Q: What surface does the binder, an antibody Fv, cover on this Rap1a immunity protein domain-containing protein from an unclassified Mesorhizobium?

Target: MKYIIAVAVVLVSSQASKAAEGTQLLGACRELVGGLHSNNQTKDGINVPNTFTSGLCMGSMEMLQALSQLRFQGESRPALALCVPTEVRTTQYARIVVKYLDAHPEELHQDGSYLAYMALNSAFPCKEAQSAK

Starting binder: VH: DVQLQESGPSLVKPSQTLSLTCSVTGDSVSSKIWSWIRKFPGNRLEYMGFVNKRGRAYYNPSLKSRISITRDTSKNQYYLDLNSVTTEDTATYYCANFYLSYWGQGTLVTVSA VL: DIVLTQSPATLSVTPGNSVSLSCRASQSIDENVHWYQQKSHESPRLLIKYAQFLESGIPSRFSGSGSGTDFTLSINSVETEDFGMYFCQQDYGLLDTFGGGTKLEIK

Backbone model:
Amino acid sequence: MKYIIAVAVVLVSSQASKAAEGTQLLGACRELVGGLHSNNQTKDGINVPNTFTSGLCMGSMEMLQALSQLRFQGESRPALALCVPTEVRTTQYARIVVKYLDAHPEELHQDGSYLAYMALNSAFPCKEAQSAK
Amino acid sequence: DVQLQESGPSLVKPSQTLSLTCSVTGDSVSSKIWSWIRKFPGNRLEYMGFVNKRGRAYYNPSLKSRISITRDTSKNQYYLDLNSVTTEDTATYYCANFYLSYWGQGTLVTVSA
Amino acid sequence: DIVLTQSPATLSVTPGNSVSLSCRASQSIDENVHWYQQKSHESPRLLIKYAQFLESGIPSRFSGSGSGTDFTLSINSVETEDFGMYFCQQDYGLLDTFGGGTKLEIK
Repeated sequence: MKYIIAVAVVLVSSQASKAAEGTQLLGACRELVGGLHSNNQTKDGINVPNTFTSGLCMGSMEMLQALSQLRFQGESRPALALCVPTEVRTTQYARIVVKYLDAHPEELHQDGSYLAYMALNSAFPCKEAQSAK
Repeated sequence: DVQLQESGPSLVKPSQTLSLTCSVTGDSVSSKIWSWIRKFPGNRLEYMGFVNKRGRAYYNPSLKSRISITRDTSKNQYYLDLNSVTTEDTATYYCANFYLSYWGQGTLVTVSA
Repeated sequence: DIVLTQSPATLSVTPGNSVSLSCRASQSIDENVHWYQQKSHESPRLLIKYAQFLESGIPSRFSGSGSGTDFTLSINSVETEDFGMYFCQQDYGLLDTFGGGTKLEIK
């Protein structure tokens, strides 16, 4: 179990590590979220700015969303302890990441994928599923 | 589970410094971002600021010249200092986490001569 | 500054009926709105985060909707323990702001 989580985190980090230090990820995600209001015209959902850096942010958020769906066989608990609800849009992922990184400027030299994971895990902590009923 | 508890004086004279402590149990003060919020008479809530995981504070601009938020990791506490208070600073003061999902019980501070 | 305007200021309801509370933002804040309940002599309690996501432990009679500037908290079949103050809060920027509140009281 630990090795699956560690391997998945390492794979995500290595795919984005060169271009996605915390400062680079923050800049990319700020561009994405800042552009959403000027490009909000598509019938198929939210438009994203057509730039490489906005694409870097969107691709990183889509990877995290995909990883949040992983389950060990026979378990409902997320394998990577990432409990973001499936209805949360990847553009909202980006806003959550921007807010977190803005609050942690001293950490921006760390790996961007690690920081994005921490941001989402902090905004949506995993909790026991049966509190309401 | 995380619990937050405010402590400090309930009465402060005008022009003095209001000083409050938040004691954190069930988590480390250095592992999260922690906030101060106040509620004025009349039910208006004001976000005052936060201290991040490295001890750097960020303040509501309306308070920036008077406010200080600090922490002591060895005591697992963080603090609010508000300088040069007036009667308009009379409020119930809350500590909370960054996401405002855990709140202390609040402490009423009255500023009067 | 992002101003949140809540309406009505006071809402009187007979238990068993349903209500909707409004929060309007002075600019688009996407889905970055959260809803709180505060009863007398208690701390605020988070009900809904990011416009629509029910916090763990909150009864399913509470729901939230909206995006952009207009947000709604709905309570289906109000119960006697639901009376109190309700606040919206935004975290679109780094420093949060709150609405002025809606008091839900027995009719």

A: It covers a largely helical face running from Q92 to E107, along with H37, a loop around P85 and the stretch from S122 to K127. Binder residues are marked HC (heavy chain) or LC (light chain) and numbered sequentially along each chain; unmarked residues are the target's. All structures and binding effects here are inferred by computation, not observed. Each mutant is compared with the template, the best design so far.

Q: Which way would binding move with R to M at HC position 54, Y to F at LC position 50 and F to K at LC position 53?

A: Sharply downward, by prediction, so the template stays. HC R54 lies against E106 and E107, LC Y50 against Q92, I96, A123 and F124, and LC F53 against P85, E87 and V88. The mutant has no reliable pose. Losing a charge beside acids or putting lysine on a partly greasy patch could hurt, but the mutations cannot be separated.

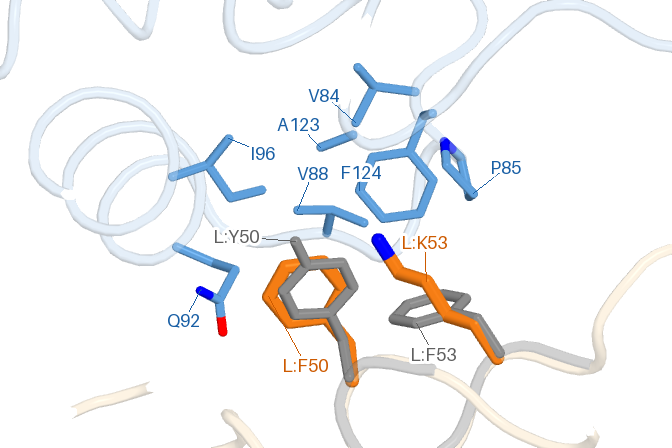
LC Y to F at position 50 and F to K at position 53, overlaid on the template pose near V88, I96 and F124, with old side chains gray, new ones orange and target residues blue. Only one of the repeated predictions is pictured each time, with dashes for its possible hydrogen bonds; the text follows the consensus of the predictions, so the two can differ.

Q: What is the expected outcome of N to S at LC position 32?

A: Probably improved binding, and this becomes the template. Serine keeps the hydrogen bond to Q92, while the backbones of LC E31 and LC Y92 gain bonds to Q92 and R95. The smaller residue may let the loops settle closer, though a few contacts go, including LC D30's salt bridge to R95.

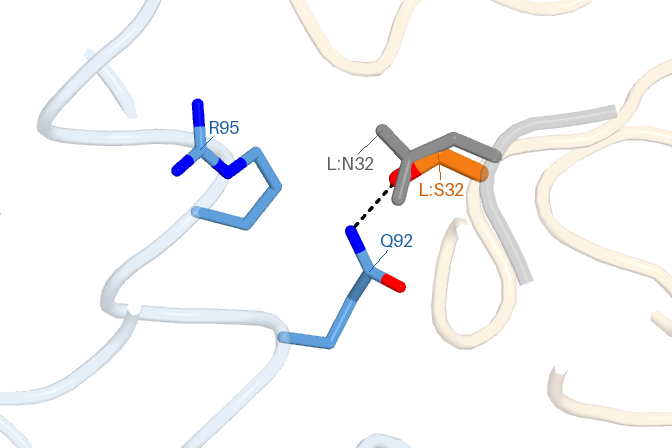
LC N to S at position 32, with Q92 and R95.

Q: Does R to Y at HC position 54 make binding tighter or looser?

A: Far looser, the prediction says, and it is dropped. The arginine rests on E106, while the tyrosine mutant finds no dependable pose, leaving no new contacts to explain the fall.

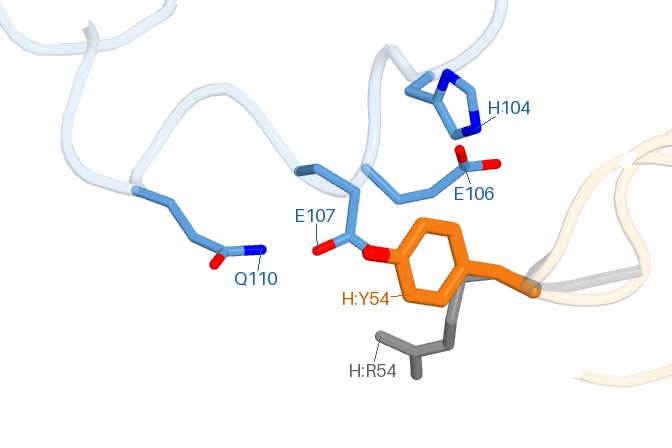
HC R to Y at position 54, overlaid on the template pose near H104, E106 and E107.

Q: Does the binder attach better after S to L at LC position 28?

A: Yes, it is predicted to, and the leucine is kept. Serine makes no lasting contact from this spot in the first LC loop. Leucine reaches H37, plausibly adding nonpolar contact at the interface's edge.

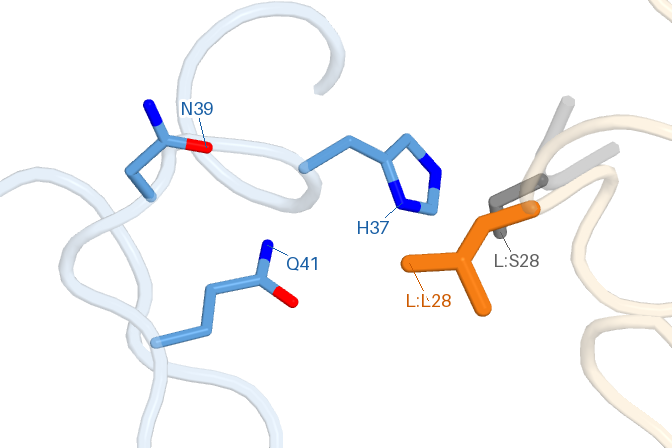
LC S to L at position 28, with H37, N39 and Q41.

Q: In what direction would F to W at HC position 98, Y to N at LC position 92 and G to N at LC position 93 move binding?

A: Upward in the model, and all three carry forward. Tryptophan keeps phenylalanine's contacts with K99 and A103, and its larger ring adds Y100. LC N92 still hydrogen-bonds to R95 but gives up the tyrosine's hold on H37, and LC N93 only grazes K99, to which the glycine backbone bonds. HC R56 also gains a salt bridge to E106. The broader ring may help, but no mutation is tested alone.

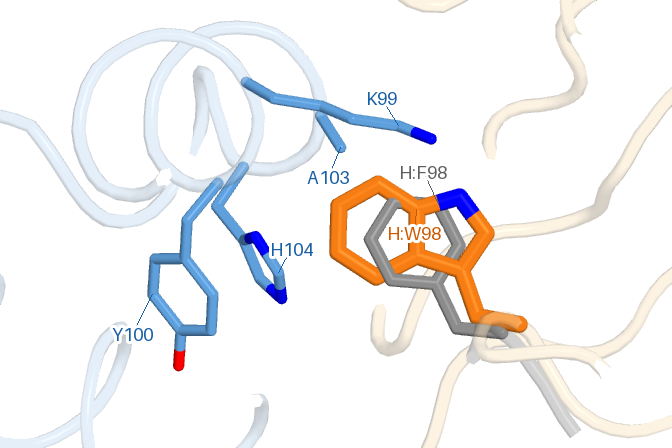
HC F to W at position 98, with K99, Y100, A103 and H104.

Q: What is expected from Y to W at HC position 58, D to S at LC position 30 and S to V at LC position 32?

A: Probably much diminished binding, so none is kept. HC Y58 brushes D102, A103 and P105, while tryptophan holds no steady contact. LC S30 trades a salt bridge to R95 for a hydrogen bond, and LC V32 leans on R95 instead of bonding to Q92. The bridge from HC R56 to E106 also goes. Weaker polar pairing is a plausible cause, though no single mutation can be blamed.

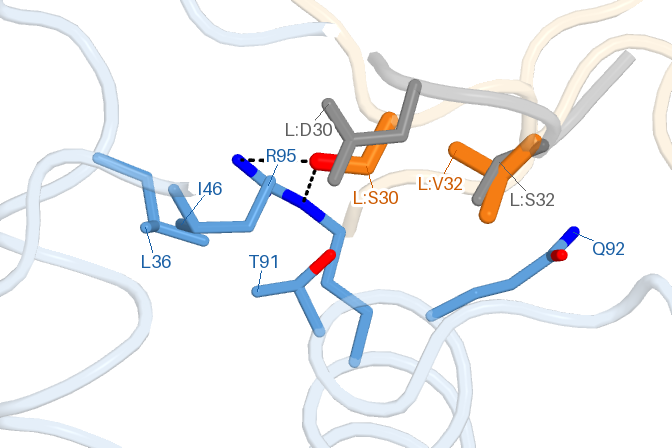
LC D to S at position 30 and S to V at position 32, with T91, Q92 and R95.

Q: Is binding tighter or looser with Y to F at HC position 99?

A: Neither; computed binding is about the same, and the template stands. Both rings sit against S122 and A123, suggesting the hydroxyl adds little.

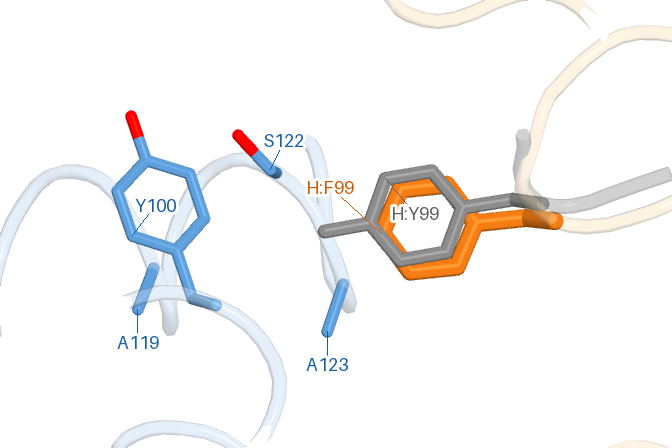
HC Y to F at position 99, with S122 and A123.

Q: Is attachment better after I to P at HC position 33, R to Y at HC position 54 and L to I at LC position 95?

A: Yes, modelled attachment improves, making this the template. Proline touches H104 as isoleucine does, and LC position 95 stays off the target. Arginine contacts E106 and forms a salt bridge with E107; tyrosine spreads across H104, E106 and E107 and hydrogen-bonds to E107. HC K53 takes over the salt bridge, and HC Y58 bonds to the A103 backbone.

The same tyrosine fares badly alone on an earlier template, so its effect seems to depend on context. Proline or the intervening mutations may accommodate it, but that remains unresolved.

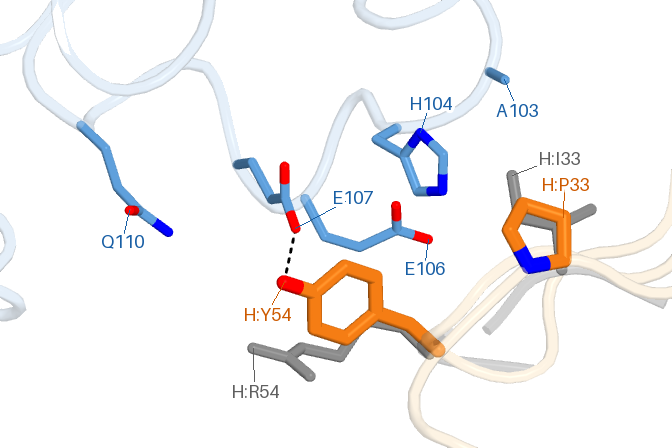
HC R to Y at position 54 and I to P at position 33, with H104, E106 and E107.

Q: Where does binding go with N to Y at HC position 52, Y to H at HC position 54 and Q to T at LC position 27?

A: Steeply downward, as predicted, and the template is retained. HC N52 bonds to E106 and the A103 backbone, whereas tyrosine engages only H104. HC H54 hardly reaches E106, losing the broad contact of HC Y54, and neither residue at LC position 27 holds the target. HC K53 and HC Y58 lose their bonds to Y100 and A103, suggesting the HC mutations unsettle this whole loop.

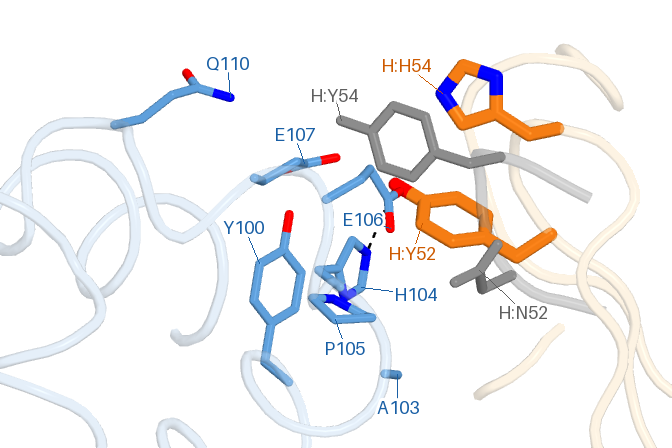
HC N to Y at position 52 and Y to H at position 54, with A103, H104, E106 and E107.

Q: What outcome is expected for Y to T at HC position 99?

A: Probably unchanged binding, so tyrosine stays. Threonine merely skims S122, where the ring covers S122 and A123, and LC D30 picks up a bond to T91. The ring's contact appears to contribute little.

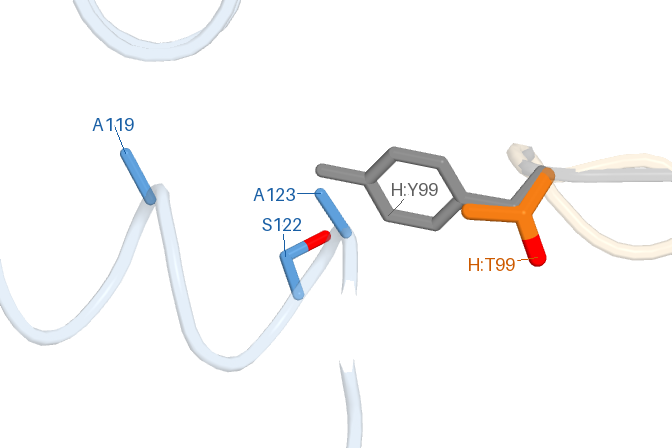
HC Y to T at position 99, with A119, S122 and A123.

Q: Does the mutant with E to D at LC position 31 bind more tightly or more loosely?

A: Neither; it is predicted to bind about as well and is not adopted. Both acids form a salt bridge with R89 and a backbone bond to Q92, so the shorter reach seems sufficient.

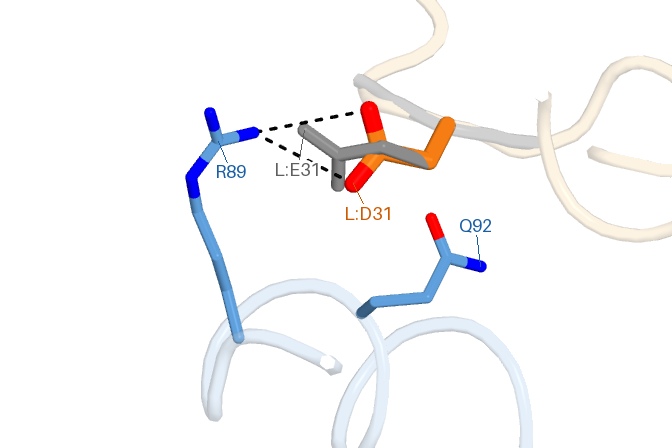
LC E to D at position 31, with R89 and Q92.

Q: Does it attach better with S to G at LC position 32?

A: No, about as before in the model, and serine remains. Glycine keeps the backbone bond to Q92 but lacks the side-chain bond, and LC N92 releases R95. New contacts from LC D30 to T91 and LC E31 to R89 may compensate. Small size may matter more here than the hydroxyl.

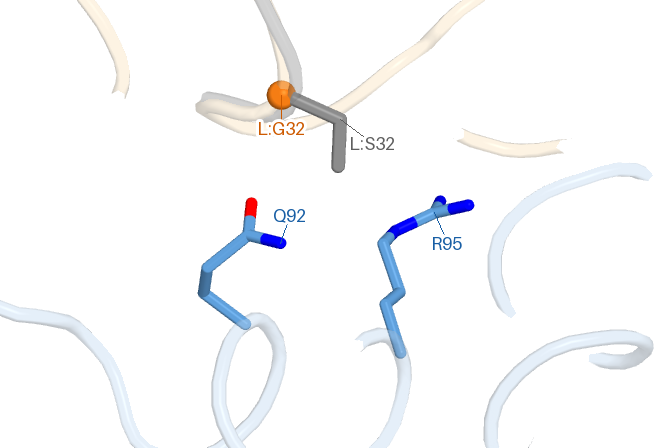
LC S to G at position 32, with Q92 and R95.

Q: In what direction, if any, would E to Y at LC position 55 move binding?

A: Predicted binding stays put, as does the template. The glutamate, paired with K127 in the starting design, has no steady partner here. Tyrosine touches E128, and LC K49 gains bonds to E128 and the A123 backbone. These additions do not explain the flat result.

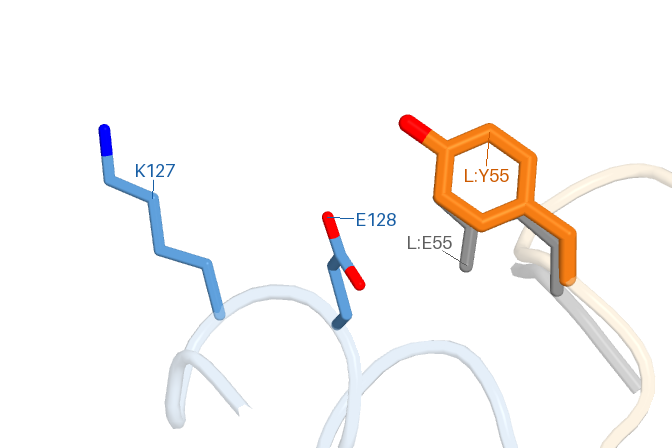
LC E to Y at position 55, with K127 and E128.

Q: What is the expected outcome of N to D at HC position 52?

A: Probably greatly diminished binding, and it is discarded. Asparagine's amide donates hydrogen bonds to E106 and the A103 backbone and lies against H104. Aspartate is nearly the same shape but cannot donate, and it puts a negative charge beside E106, likely repelling it. HC K53, HC Y54 and HC Y58 also lose contacts with Y100, H104 and A103, respectively.

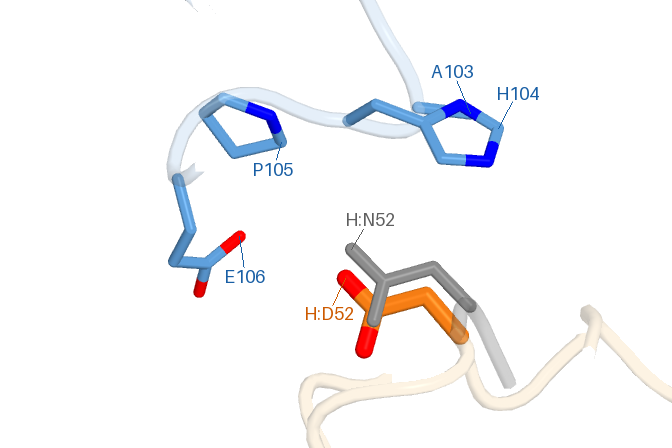
HC N to D at position 52, with A103, H104 and E106.

Q: Is binding tighter or looser after D to E at LC position 30?

A: Neither, by prediction, so aspartate stays. Glutamate keeps the salt bridge to R95, reaches I46 and bonds to T91 and the Q92 backbone. LC S32 and LC Y50 each lose a contact with Q92, which may cancel the gain.

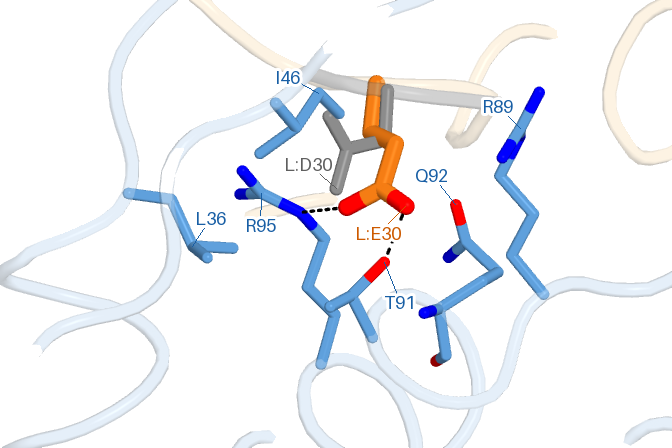
LC D to E at position 30, with I46, T91, Q92 and R95.

Q: Which design is best overall?

A: The template holding HC P33, Y54 and W98 with LC L28, S32, N92, N93 and I95. Its predicted binding is far better than the starting design's, with a confidently modelled interface.

Final binder: VH: DVQLQESGPSLVKPSQTLSLTCSVTGDSVSSKPWSWIRKFPGNRLEYMGFVNKYGRAYYNPSLKSRISITRDTSKNQYYLDLNSVTTEDTATYYCANWYLSYWGQGTLVTVSA VL: DIVLTQSPATLSVTPGNSVSLSCRASQLIDESVHWYQQKSHESPRLLIKYAQFLESGIPSRFSGSGSGTDFTLSINSVETEDFGMYFCQQDNNLIDTFGGGTKLEIK

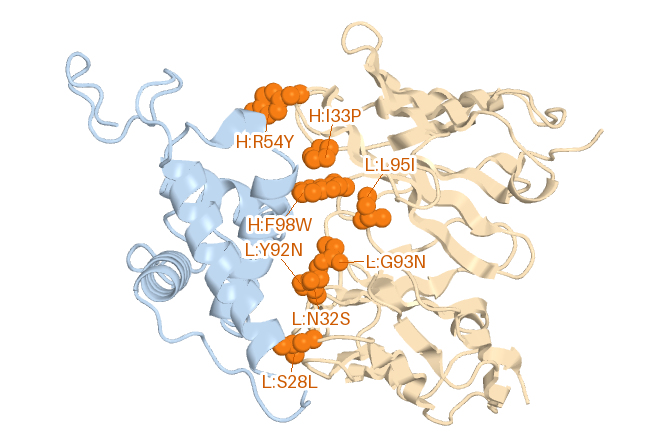
The final complex, with the target pale blue, the binder pale orange and side chains that differ from the start as orange spheres.

Q: What does this target want from a binder?

A: Around A103 to E107, the predictions favor a compact, neutral hydrogen-bond donor at HC position 52, supported by HC K53 and HC R56 pairing with the glutamates. HC Y54 and HC W98 supply broad aromatic contact, though both enter with other mutations and the tyrosine depends on context.

On the LC side, they favor leucine at position 28 against L36 and H37, and a small residue at position 32 beside Q92. The best design also has acids at LC positions 30, 31 and 96 facing R95, R89 and K99, and rings at LC positions 50 and 53 over the patch around V88, I96 and F124. HC position 99 and LC position 55 appear tolerant.

The clearest thing to avoid is an acid at HC position 52. Bulk there, valine at LC position 32 and lysine at LC position 53 are also suspect, though each appears only in a combined mutant.